The target is a gelsolin-like domain-containing protein from a Thorarchaeota archaeon.

Target sequence: MATAYQMHDDGTTEEVKFEKSGLSDDGVYCIVDDSSKSIFLWKGRNADVRSKFVGARAASQIRSQHGNGYRVHPIDAGEEPSDFWDSFD

Starting nanobody, numbered sequentially rather than by an antibody scheme: QVQLQESGGGLVQAGGSLRLSCAASERTDSISAIGWFRQAPGREREFLAQIVLKIGLTYYAESVKDRTTISRDNAKNTVYLEMNNLNADDTGIYFCAAVERGLRVIPENFAYWGQGTQVTVSS

Predicted starting complex, target first:
């Protein structure tokens, strides 16, 4: 089961379950998928600007920690790829 | 519960560097983050740095961020703290601590503490 990390506007984080019901439209989340070497920056419909900024910075830092080959994929809520919710282990 | 053990303390000359280790044993799958704190004599415990173990995301206290690096080696279940350009104010007991998985990584949620390692900075 994949894990998501909520990014709060004060720079703090918390681990949450990665599933559609577990991600809030008010939040910004990072999901790391090692099998595809992807870091997904999922942005809720109602996420504020500061949280989006903090999330983007965090995704970049996470990419740096994982090294070459990892890429950040921004995703807006409601515009996810059709298999997004089922595609991670 | 998770067990944490600090090492690498001792006497360091002013202007020098330290490298501390925090080894985690047992139940390491129950924690999400490790942080470093210190306590000088007569002062309150001070947060220094933290790292989210699975994804490597770091956060540093503003007062030390320009000379401090936290890092991890997940294969060894060990987190490291490096600090450069030491001065007498850096003298104290250094602790690592952990946050349970699922909790927000904030100072109030560090619940599992090591015994501490003494760092003394001399001129």
């Amino acid at each position: 089961m994949a894990t998501a990390y909520q990014m709060h506007d004060d720079g703090t984080t918390e681990e949450v379950k990665f599933e559609k019901s577990g991600l809030s439209d008010d939040g910004v989340y990072c999901i790391v998928d090692d099998s595809s070497k992807s870091i997904f920056l999922w942005k809720g419909r109602n996420a504020d600007v500061r949280s989006k900024f903090v999330g983007a910075r965090a995704a970049s830092q996470i990419r740096s920690q994982h090294g070459n080959g990892y890429r950040v994929h921004p995703i807006d809520a409601g515009e996810e790829p059709s298999d997004f919710w089922d595609s991670f282990d | 519960q998770v067990q944490l053990q600090e090492s690498g303390g001792g006497l360091v000359q002013a202007g020098g560097s330290l490298r501390l280790s925090c080894a985690a044993s047992e139940r390491t799958d129950s924690i999400s983050a490790i942080g470093w704190f210190r306590q000088a004599p007569g002062r309150e415990r001070e947060f220094l740095a933290q790292i989210v173990l699975k994804i490597g995301l770091t956060y540093y206290a503003e007062s030390v961020k320009d000379r401090t690096t936290i890092s991890r080696d997940n294969a060894k279940n060990t987190v490291y703290l490096e600090m450069n350009n030491l001065n007498a104010d850096d003298t104290g007991i250094y602790f690592c601590a952990a946050v349970e998985r699922g909790l927000r990584v904030i100072p109030e949620n560090f619940a599992y503490w090591g015994q501490g390692t003494q760092v003394t900075v001399s001129s």

All structures and binding effects described here are computed, not measured.

The first design makes the changes Ile55→Tyr/Gly56→His in the nanobody's CDR2 and is predicted to bind much more weakly than the start. Ile55 originally rests against a hydrophobic patch formed by target Tyr5, Val32 and Ile62, while Gly56 only grazes target Gln61 and Gln65. The variant cannot be placed reliably on the target, so its contacts are unknown. Two neighbouring rings may be too bulky here, though either change could be responsible. The starting sequence is kept.

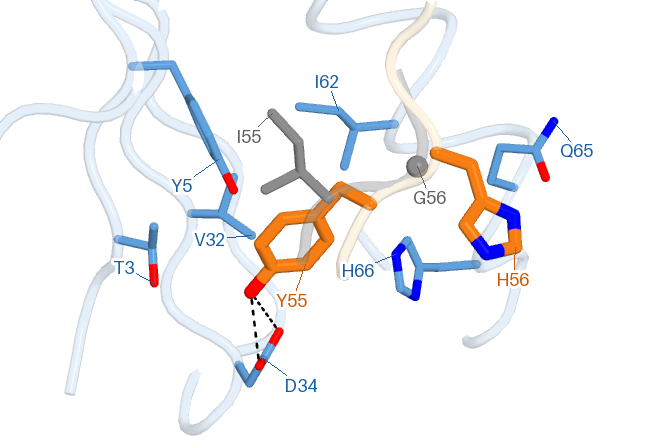
Ile55→Tyr/Gly56→His near target Tyr5, Val32, Ile62 and Gln65, with old side chains in gray, new ones in orange and target residues in blue. Here and below, any dashes link polar atoms that lie close in one sampled model; a bond that most other predictions lack is treated as absent in the text.

Ser32→Leu/Ile106→Arg is predicted to bind more tightly than the start. In CDR1, Ser32 hardly reaches target Glu15, whereas leucine lies against it, plausibly using the nonpolar stem of the glutamate. In CDR3, Arg106 gives up isoleucine's packing against target Thr12 and only brushes that residue and Asp10, although its charge may suit the acidic surroundings. Binder Arg104 also gains a hydrogen bond to target His8, while binder Arg101 comes near the like-charged target Lys17. The two changes cannot be credited separately, and both are carried forward in the best design so far.

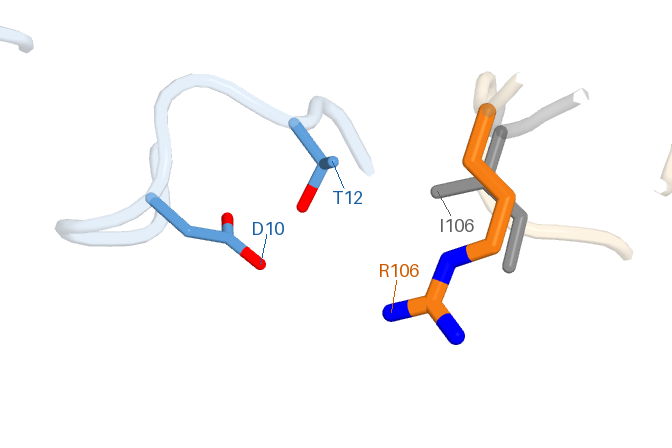
Ile106→Arg beside target Asp10 and Thr12.

With Ile55→Tyr/Gly102→Asn/Arg104→Gly, predicted binding is far weaker than for the best design so far. Binder Arg104 forms salt bridges with target Asp10 and Glu14, hydrogen-bonds to His8 and Thr12, and lies along His8 and Glu14. Glycine has no side chain to do any of this. Binder Gly102 has no lasting contact to lose, but Tyr55 again replaces a well-seated isoleucine. No dependable arrangement emerges, and the changes are dropped.

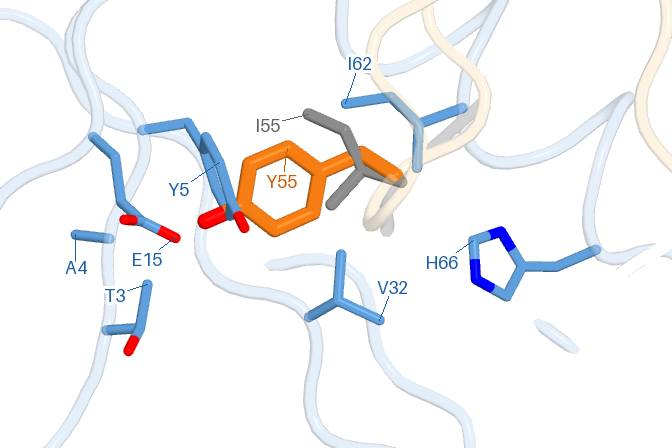
Ile55→Tyr, with the variant laid onto the earlier design's pose, among target Tyr5, Val32, Ile62 and His66.

The design with Arg101→Tyr/Arg104→Lys is also expected to bind much more weakly. Tyrosine lacks the charge behind Arg101's salt bridge with target Glu15. Lysine keeps the charge at 104, but its single amino group is probably a poor substitute for a guanidinium group that can bond to several partners at once. The modelled complex is too uncertain to show which loss matters more, and both arginines stay.

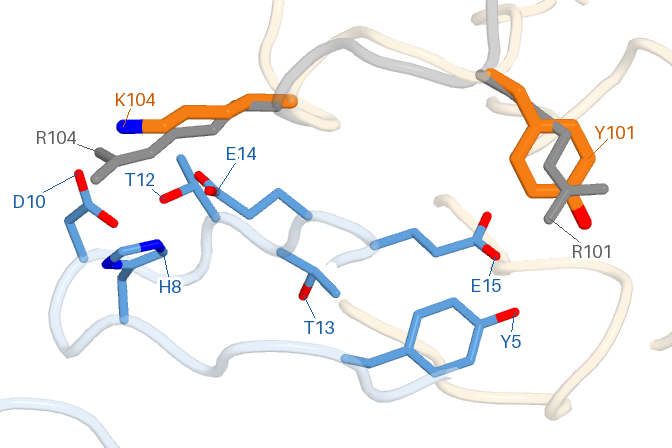
Arg101→Tyr/Arg104→Lys with target His8, Asp10, Thr12, Glu14 and Glu15.

Next comes Ile55→Leu/Leu57→Ser, which is predicted to bind more weakly. Leu55 still meets target Tyr5 and Ile62 and adds a backbone hydrogen bond to His66, but it loses Val32. Leu57 sits among target Met7, Thr13, Ala58, Gln61 and Ile62, of which serine retains only Ile62. Elsewhere, binder Leu32 loses its contact with target Glu15. New hydrogen bonds link the backbone of binder Thr58 to target Gln61 and binder Arg72 to target His66, but they apparently do not repay the lost packing. Neither change is kept.

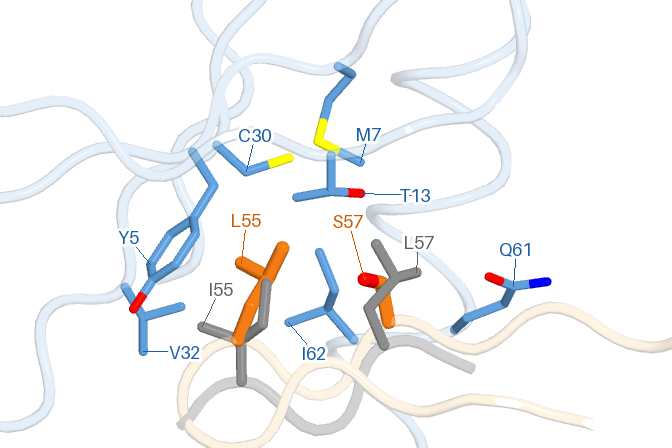
Ile55→Leu/Leu57→Ser facing target Tyr5, Met7, Val32, Gln61 and Ile62.

Gly56→Ser/Leu57→Pro/Arg106→Leu gives a large drop in predicted binding. Binder Gly56 and Arg106 make only glancing contacts, so the broadly engaged Leu57 is the most obvious loss. Proline is shorter and restricts the backbone, and replacing the adjacent glycine could further distort CDR2. This remains an inference, since the variant has no trustworthy placement. The best design so far stands.

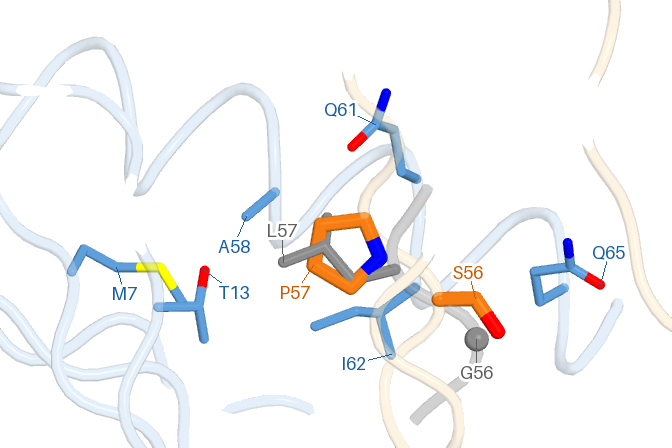
Gly56→Ser/Leu57→Pro near target Met7, Ala58, Gln61, Ile62 and Gln65.

A design carrying Gly56→Asp/Leu57→Ala/Arg101→Lys is predicted to bind far more weakly. Alanine is probably too small to fill Leu57's place between target Met7 and the helix bearing Ala58, Gln61 and Ile62. Aspartate introduces a charge next door, and lysine shortens the side chain that pairs with target Glu15. The computation settles on no clear binding geometry, leaving these effects unresolved, and all three changes are discarded.

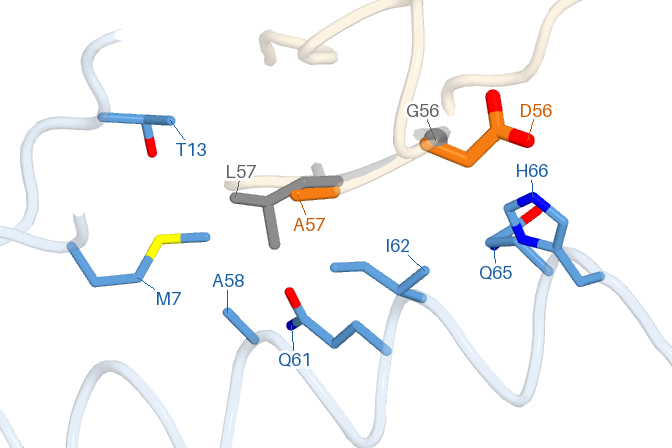
Gly56→Asp/Leu57→Ala alongside target Met7, Ala58, Gln61, Ile62 and Gln65.

Asp29→Ser/Lys54→Arg/Leu103→Ala leaves predicted binding about the same. Binder position 29 has no persistent target contact with either residue, and Ala103 loses only a faint touch on target Thr13. Lys54 skims target Tyr5, Glu15 and His66, whereas Arg54 forms a salt bridge with Glu15 but also approaches the positive target Lys17. Attraction and repulsion may roughly cancel. The changes are not adopted.

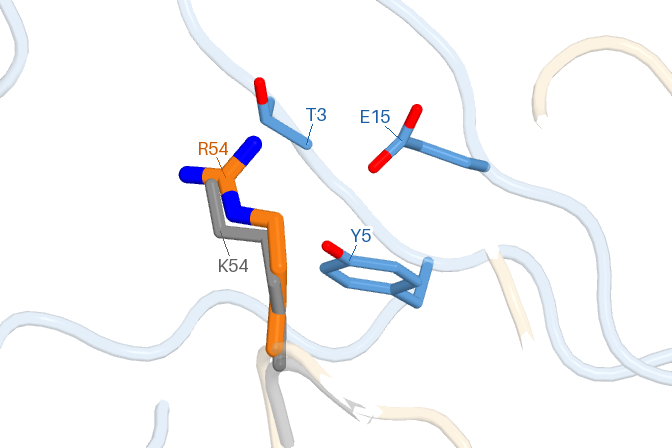
Lys54→Arg next to target Thr3, Tyr5 and Glu15.

For Gly56→Thr/Arg101→Tyr/Arg104→Leu, the prediction is much weaker binding. The CDR3 changes remove both charges that pair with target Asp10, Glu14 and Glu15, and leucine's side chain cannot hydrogen-bond to target His8 or Thr12. Threonine also adds bulk where Gly56 passes close to target Gln65. The new contacts cannot be read with confidence, but lost charge pairing is a reasonable explanation. The design is set aside.

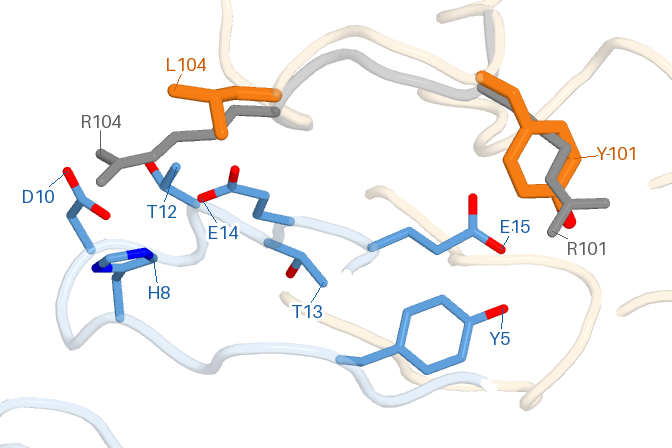
Arg101→Tyr/Arg104→Leu opposite target His8, Asp10, Thr12, Glu14 and Glu15.

The pair Leu32→Tyr/Arg101→Tyr is computed to bind much more weakly. Both original residues engage target Glu15, leucine through packing and arginine through a salt bridge. Two tyrosines would remove the charge and might crowd that spot, although no reliable structure is available to check this. Tyr101 has now appeared repeatedly in large predicted losses, always with other changes. Leu32 and Arg101 remain.

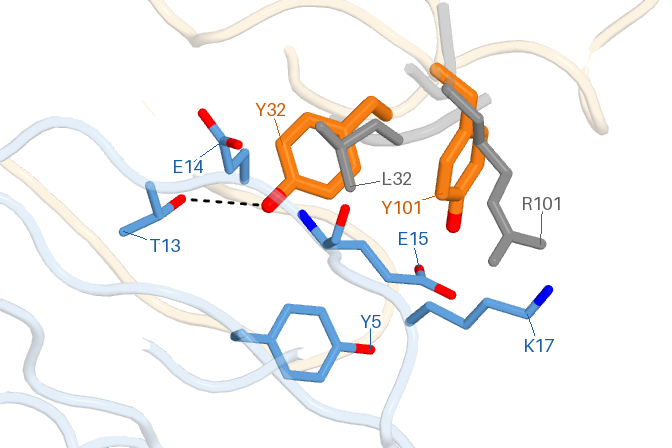
Leu32→Tyr/Arg101→Tyr around target Tyr5, Glu14, Glu15 and Lys17.

With Ile55→Trp/Arg104→His, the nanobody is again predicted to bind far more weakly. Tryptophan is much larger than the isoleucine that fits against target Tyr5, Val32 and Ile62. Histidine is shorter than arginine and mostly neutral, so it is unlikely to preserve the salt bridges to target Asp10 and Glu14. Either could explain why the variant finds no well-defined position on the target, and neither is retained.

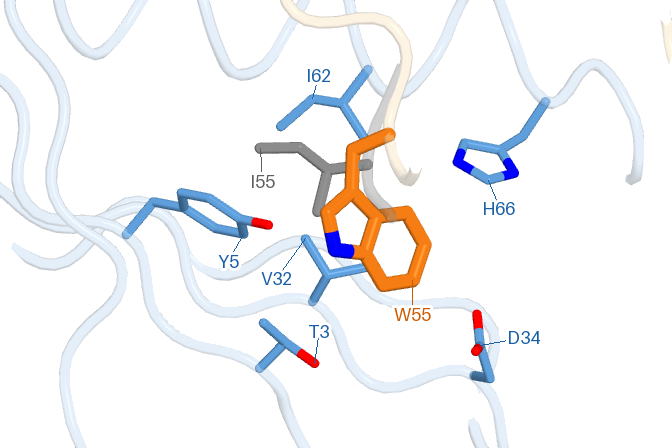
Ile55→Trp among target Tyr5, Val32, Ile62 and His66.

Val52→Pro/Leu57→Met weakens predicted binding sharply. Binder Val52 leans on target Tyr5, and a proline there could reshape the start of CDR2. Methionine preserves the hydrophobic character of Leu57 but is unbranched and more flexible, so it may fit less snugly by target Met7 and Ile62. The variant's placement is too doubtful to test either idea, and the best design so far is unchanged.

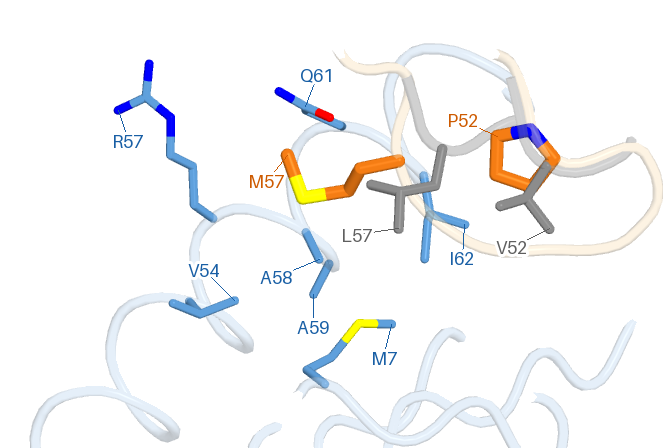
Val52→Pro/Leu57→Met, with the variant superimposed on the earlier design's pose, near target Met7, Ala58, Gln61 and Ile62.

The design with Val52→Ile/Lys54→Arg/Val99→Ile is predicted to bind more tightly. Ile52 keeps the contact with target Tyr5 and, with one more carbon, also reaches target Thr13, which binder Leu57 ceases to pack against. Arg54 only skirts target Thr3, Tyr5 and Glu15, without a salt bridge this time, and binder position 99 has no stable contact before or after. The added packing at 52 is the most visible explanation, but it is not isolated from the other changes. All three are carried forward in the new best design so far.

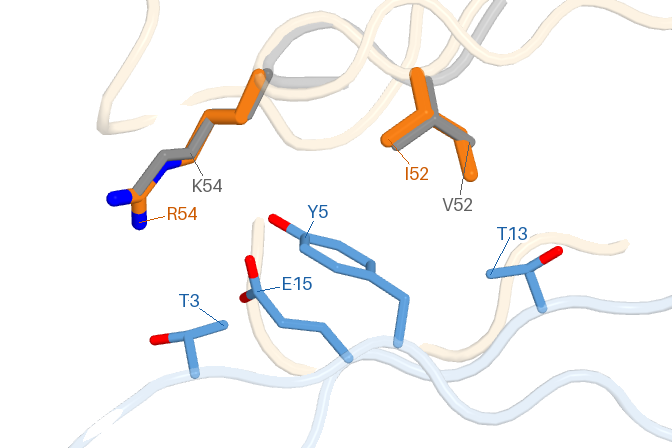
Val52→Ile/Lys54→Arg beside target Thr3, Tyr5, Thr13 and Glu15.

Against that design, Leu32→Phe/Thr58→Asp/Arg104→Glu is expected to bind much more weakly. Phe32 adds target Tyr5 to the existing contact with Glu15. Asp58 preserves threonine's hydrogen bonding to target Gln61 and also bonds to and rests against Gln65. Glu104, however, loses the salt bridge to target Asp10 and the hydrogen bonds to His8 and Thr12, and puts a negative charge against Glu14. The charge reversal is a likely cause, though the other changes may also cost something despite their added contacts. None is kept.

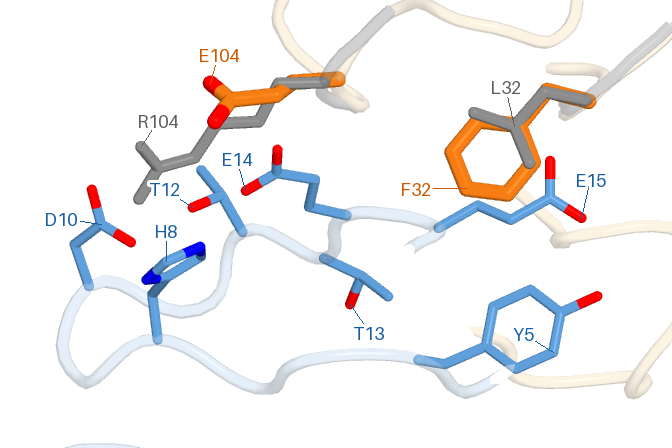
Leu32→Phe/Arg104→Glu with target Tyr5, His8, Asp10, Thr12, Glu14 and Glu15.

Predicted binding is also far weaker with Ile55→Thr/Gly56→Thr/Thr58→Tyr. Threonine at 55 keeps isoleucine's branching but offers a smaller, more polar surface to target Tyr5, Val32 and Ile62. Thr56 may constrain the loop, and tyrosine at 58 is unlikely to reproduce threonine's short reach to target Gln61. With no credible model of this complex, these are only chemical expectations. The changes are dropped.

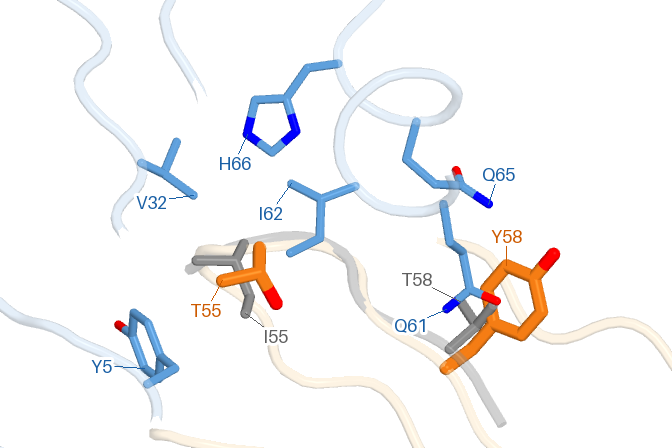
Ile55→Thr/Thr58→Tyr near target Tyr5, Val32, Gln61, Ile62 and Gln65.

Ile52→Gln/Thr58→Gln is predicted to bind much more weakly. Gln52 exchanges packing against target Tyr5 and Thr13 for a hydrogen bond to Thr13. Gln58 retains the backbone hydrogen bond to target Gln61, but its other bond shifts to Gln65. Flexible polar side chains are costly to immobilize and strip of water, so the new bonds may be worth less than the contacts they replace. Ile52 and Thr58 stay.

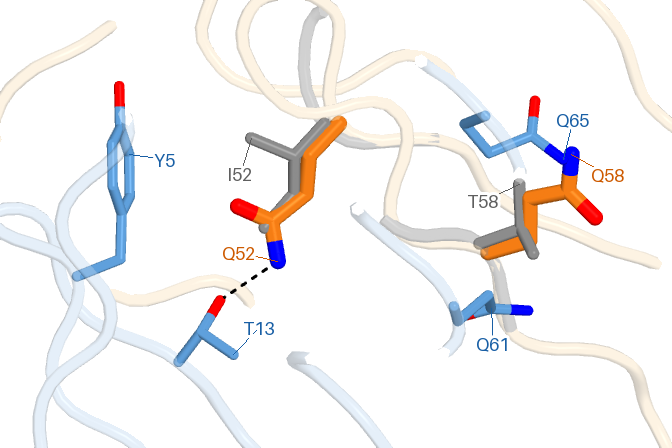
Ile52→Gln/Thr58→Gln facing target Tyr5, Thr13, Gln61 and Gln65.

With Leu57→Tyr/Arg106→Gln, the design is modelled to bind more weakly. Tyr57 still lies against target Ala58, Gln61 and Ile62 but loses Met7, suggesting that a flat ring fits this site less well than leucine. Binder position 106 just brushes target Thr12 either way, although removing a positive charge near an acidic stretch could contribute. Neither change is adopted.

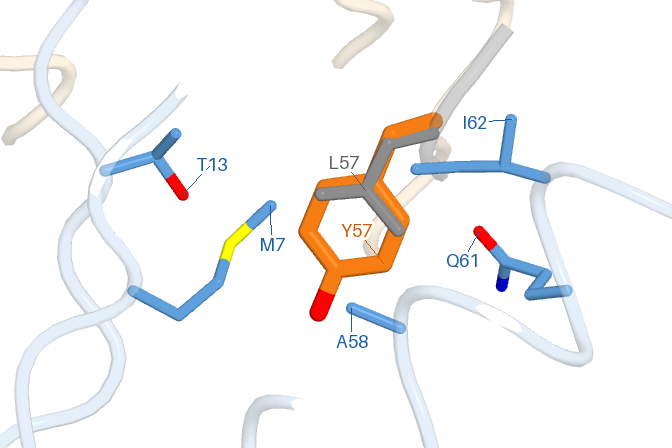
Leu57→Tyr among target Met7, Thr13, Ala58, Gln61 and Ile62.

The design with Leu32→Phe/Arg54→Lys is predicted to bind far more weakly. Leu32 contacts only target Glu15, while phenylalanine spreads over Tyr5, Thr13, Glu14 and Glu15. Binder position 54 remains peripheral, with lysine grazing target Tyr5 and His66. These contacts do not explain so large a loss. Lysine was tolerated in earlier designs, which casts some suspicion on Phe32, but the two changes are not separated. Both are discarded.

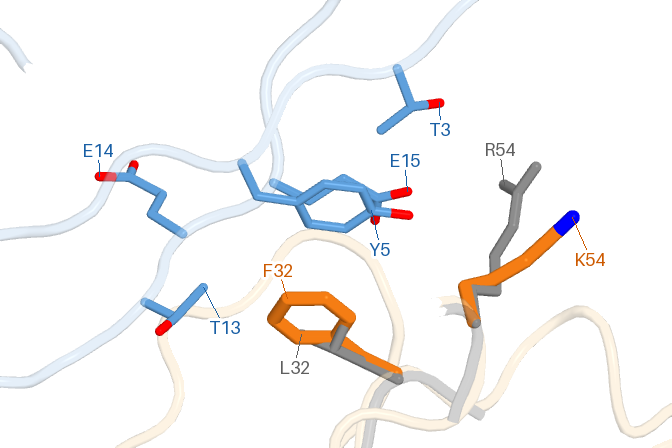
Leu32→Phe/Arg54→Lys alongside target Thr3, Tyr5, Thr13, Glu14 and Glu15.

The best design overall carries Ser32→Leu/Val52→Ile/Lys54→Arg/Val99→Ile/Ile106→Arg. It is predicted to bind much more tightly than the start, with moderate confidence in its modelled interface.

Final sequence: QVQLQESGGGLVQAGGSLRLSCAASERTDSILAIGWFRQAPGREREFLAQIILRIGLTYYAESVKDRTTISRDNAKNTVYLEMNNLNADDTGIYFCAAIERGLRVRPENFAYWGQGTQVTVSS

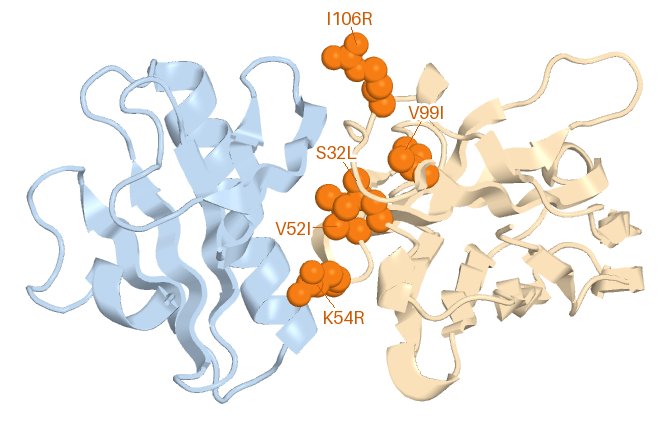
The whole final complex, with the target in pale blue, the binder in pale orange and side chains that differ from the start as orange spheres.

For this target, the predictions favor branched aliphatic side chains in CDR2. Binder Ile52 covers target Tyr5 and Thr13, binder Ile55 meets target Tyr5, Val32 and Ile62, and binder Leu57 fits between target Met7 and the helical Ala58, Gln61 and Ile62. Beside them, the compact Thr58 hydrogen-bonds to target Gln61. Binder Gly56 is worth keeping, since every design that replaces it is predicted to be much weaker, though none changes it alone.

Along the target's acidic stretch, the predictions favor arginine in CDR3. Binder Arg101 pairs with target Glu15, and binder Arg104 engages target His8, Asp10, Thr12 and Glu14. Binder Val105 adds a backbone-to-backbone hydrogen bond with target Thr13, and Leu32 in CDR1 supplies modest packing against target Glu15. Binder positions 54, 99 and 106 have little or no direct contact, so their preferences are less certain.

The predictions disfavor designs with aromatic rings at binder positions 32, 55, 57 or 101, proline in CDR2, small or polar replacements for the CDR2 hydrophobic residues, or the loss of Arg101 or Arg104. These patterns all come from combined changes. Additional contacts do not by themselves improve predicted binding, and the gains here come from designs that leave Ile55, Leu57, Arg101 and Arg104 in place while adjusting the residues around them.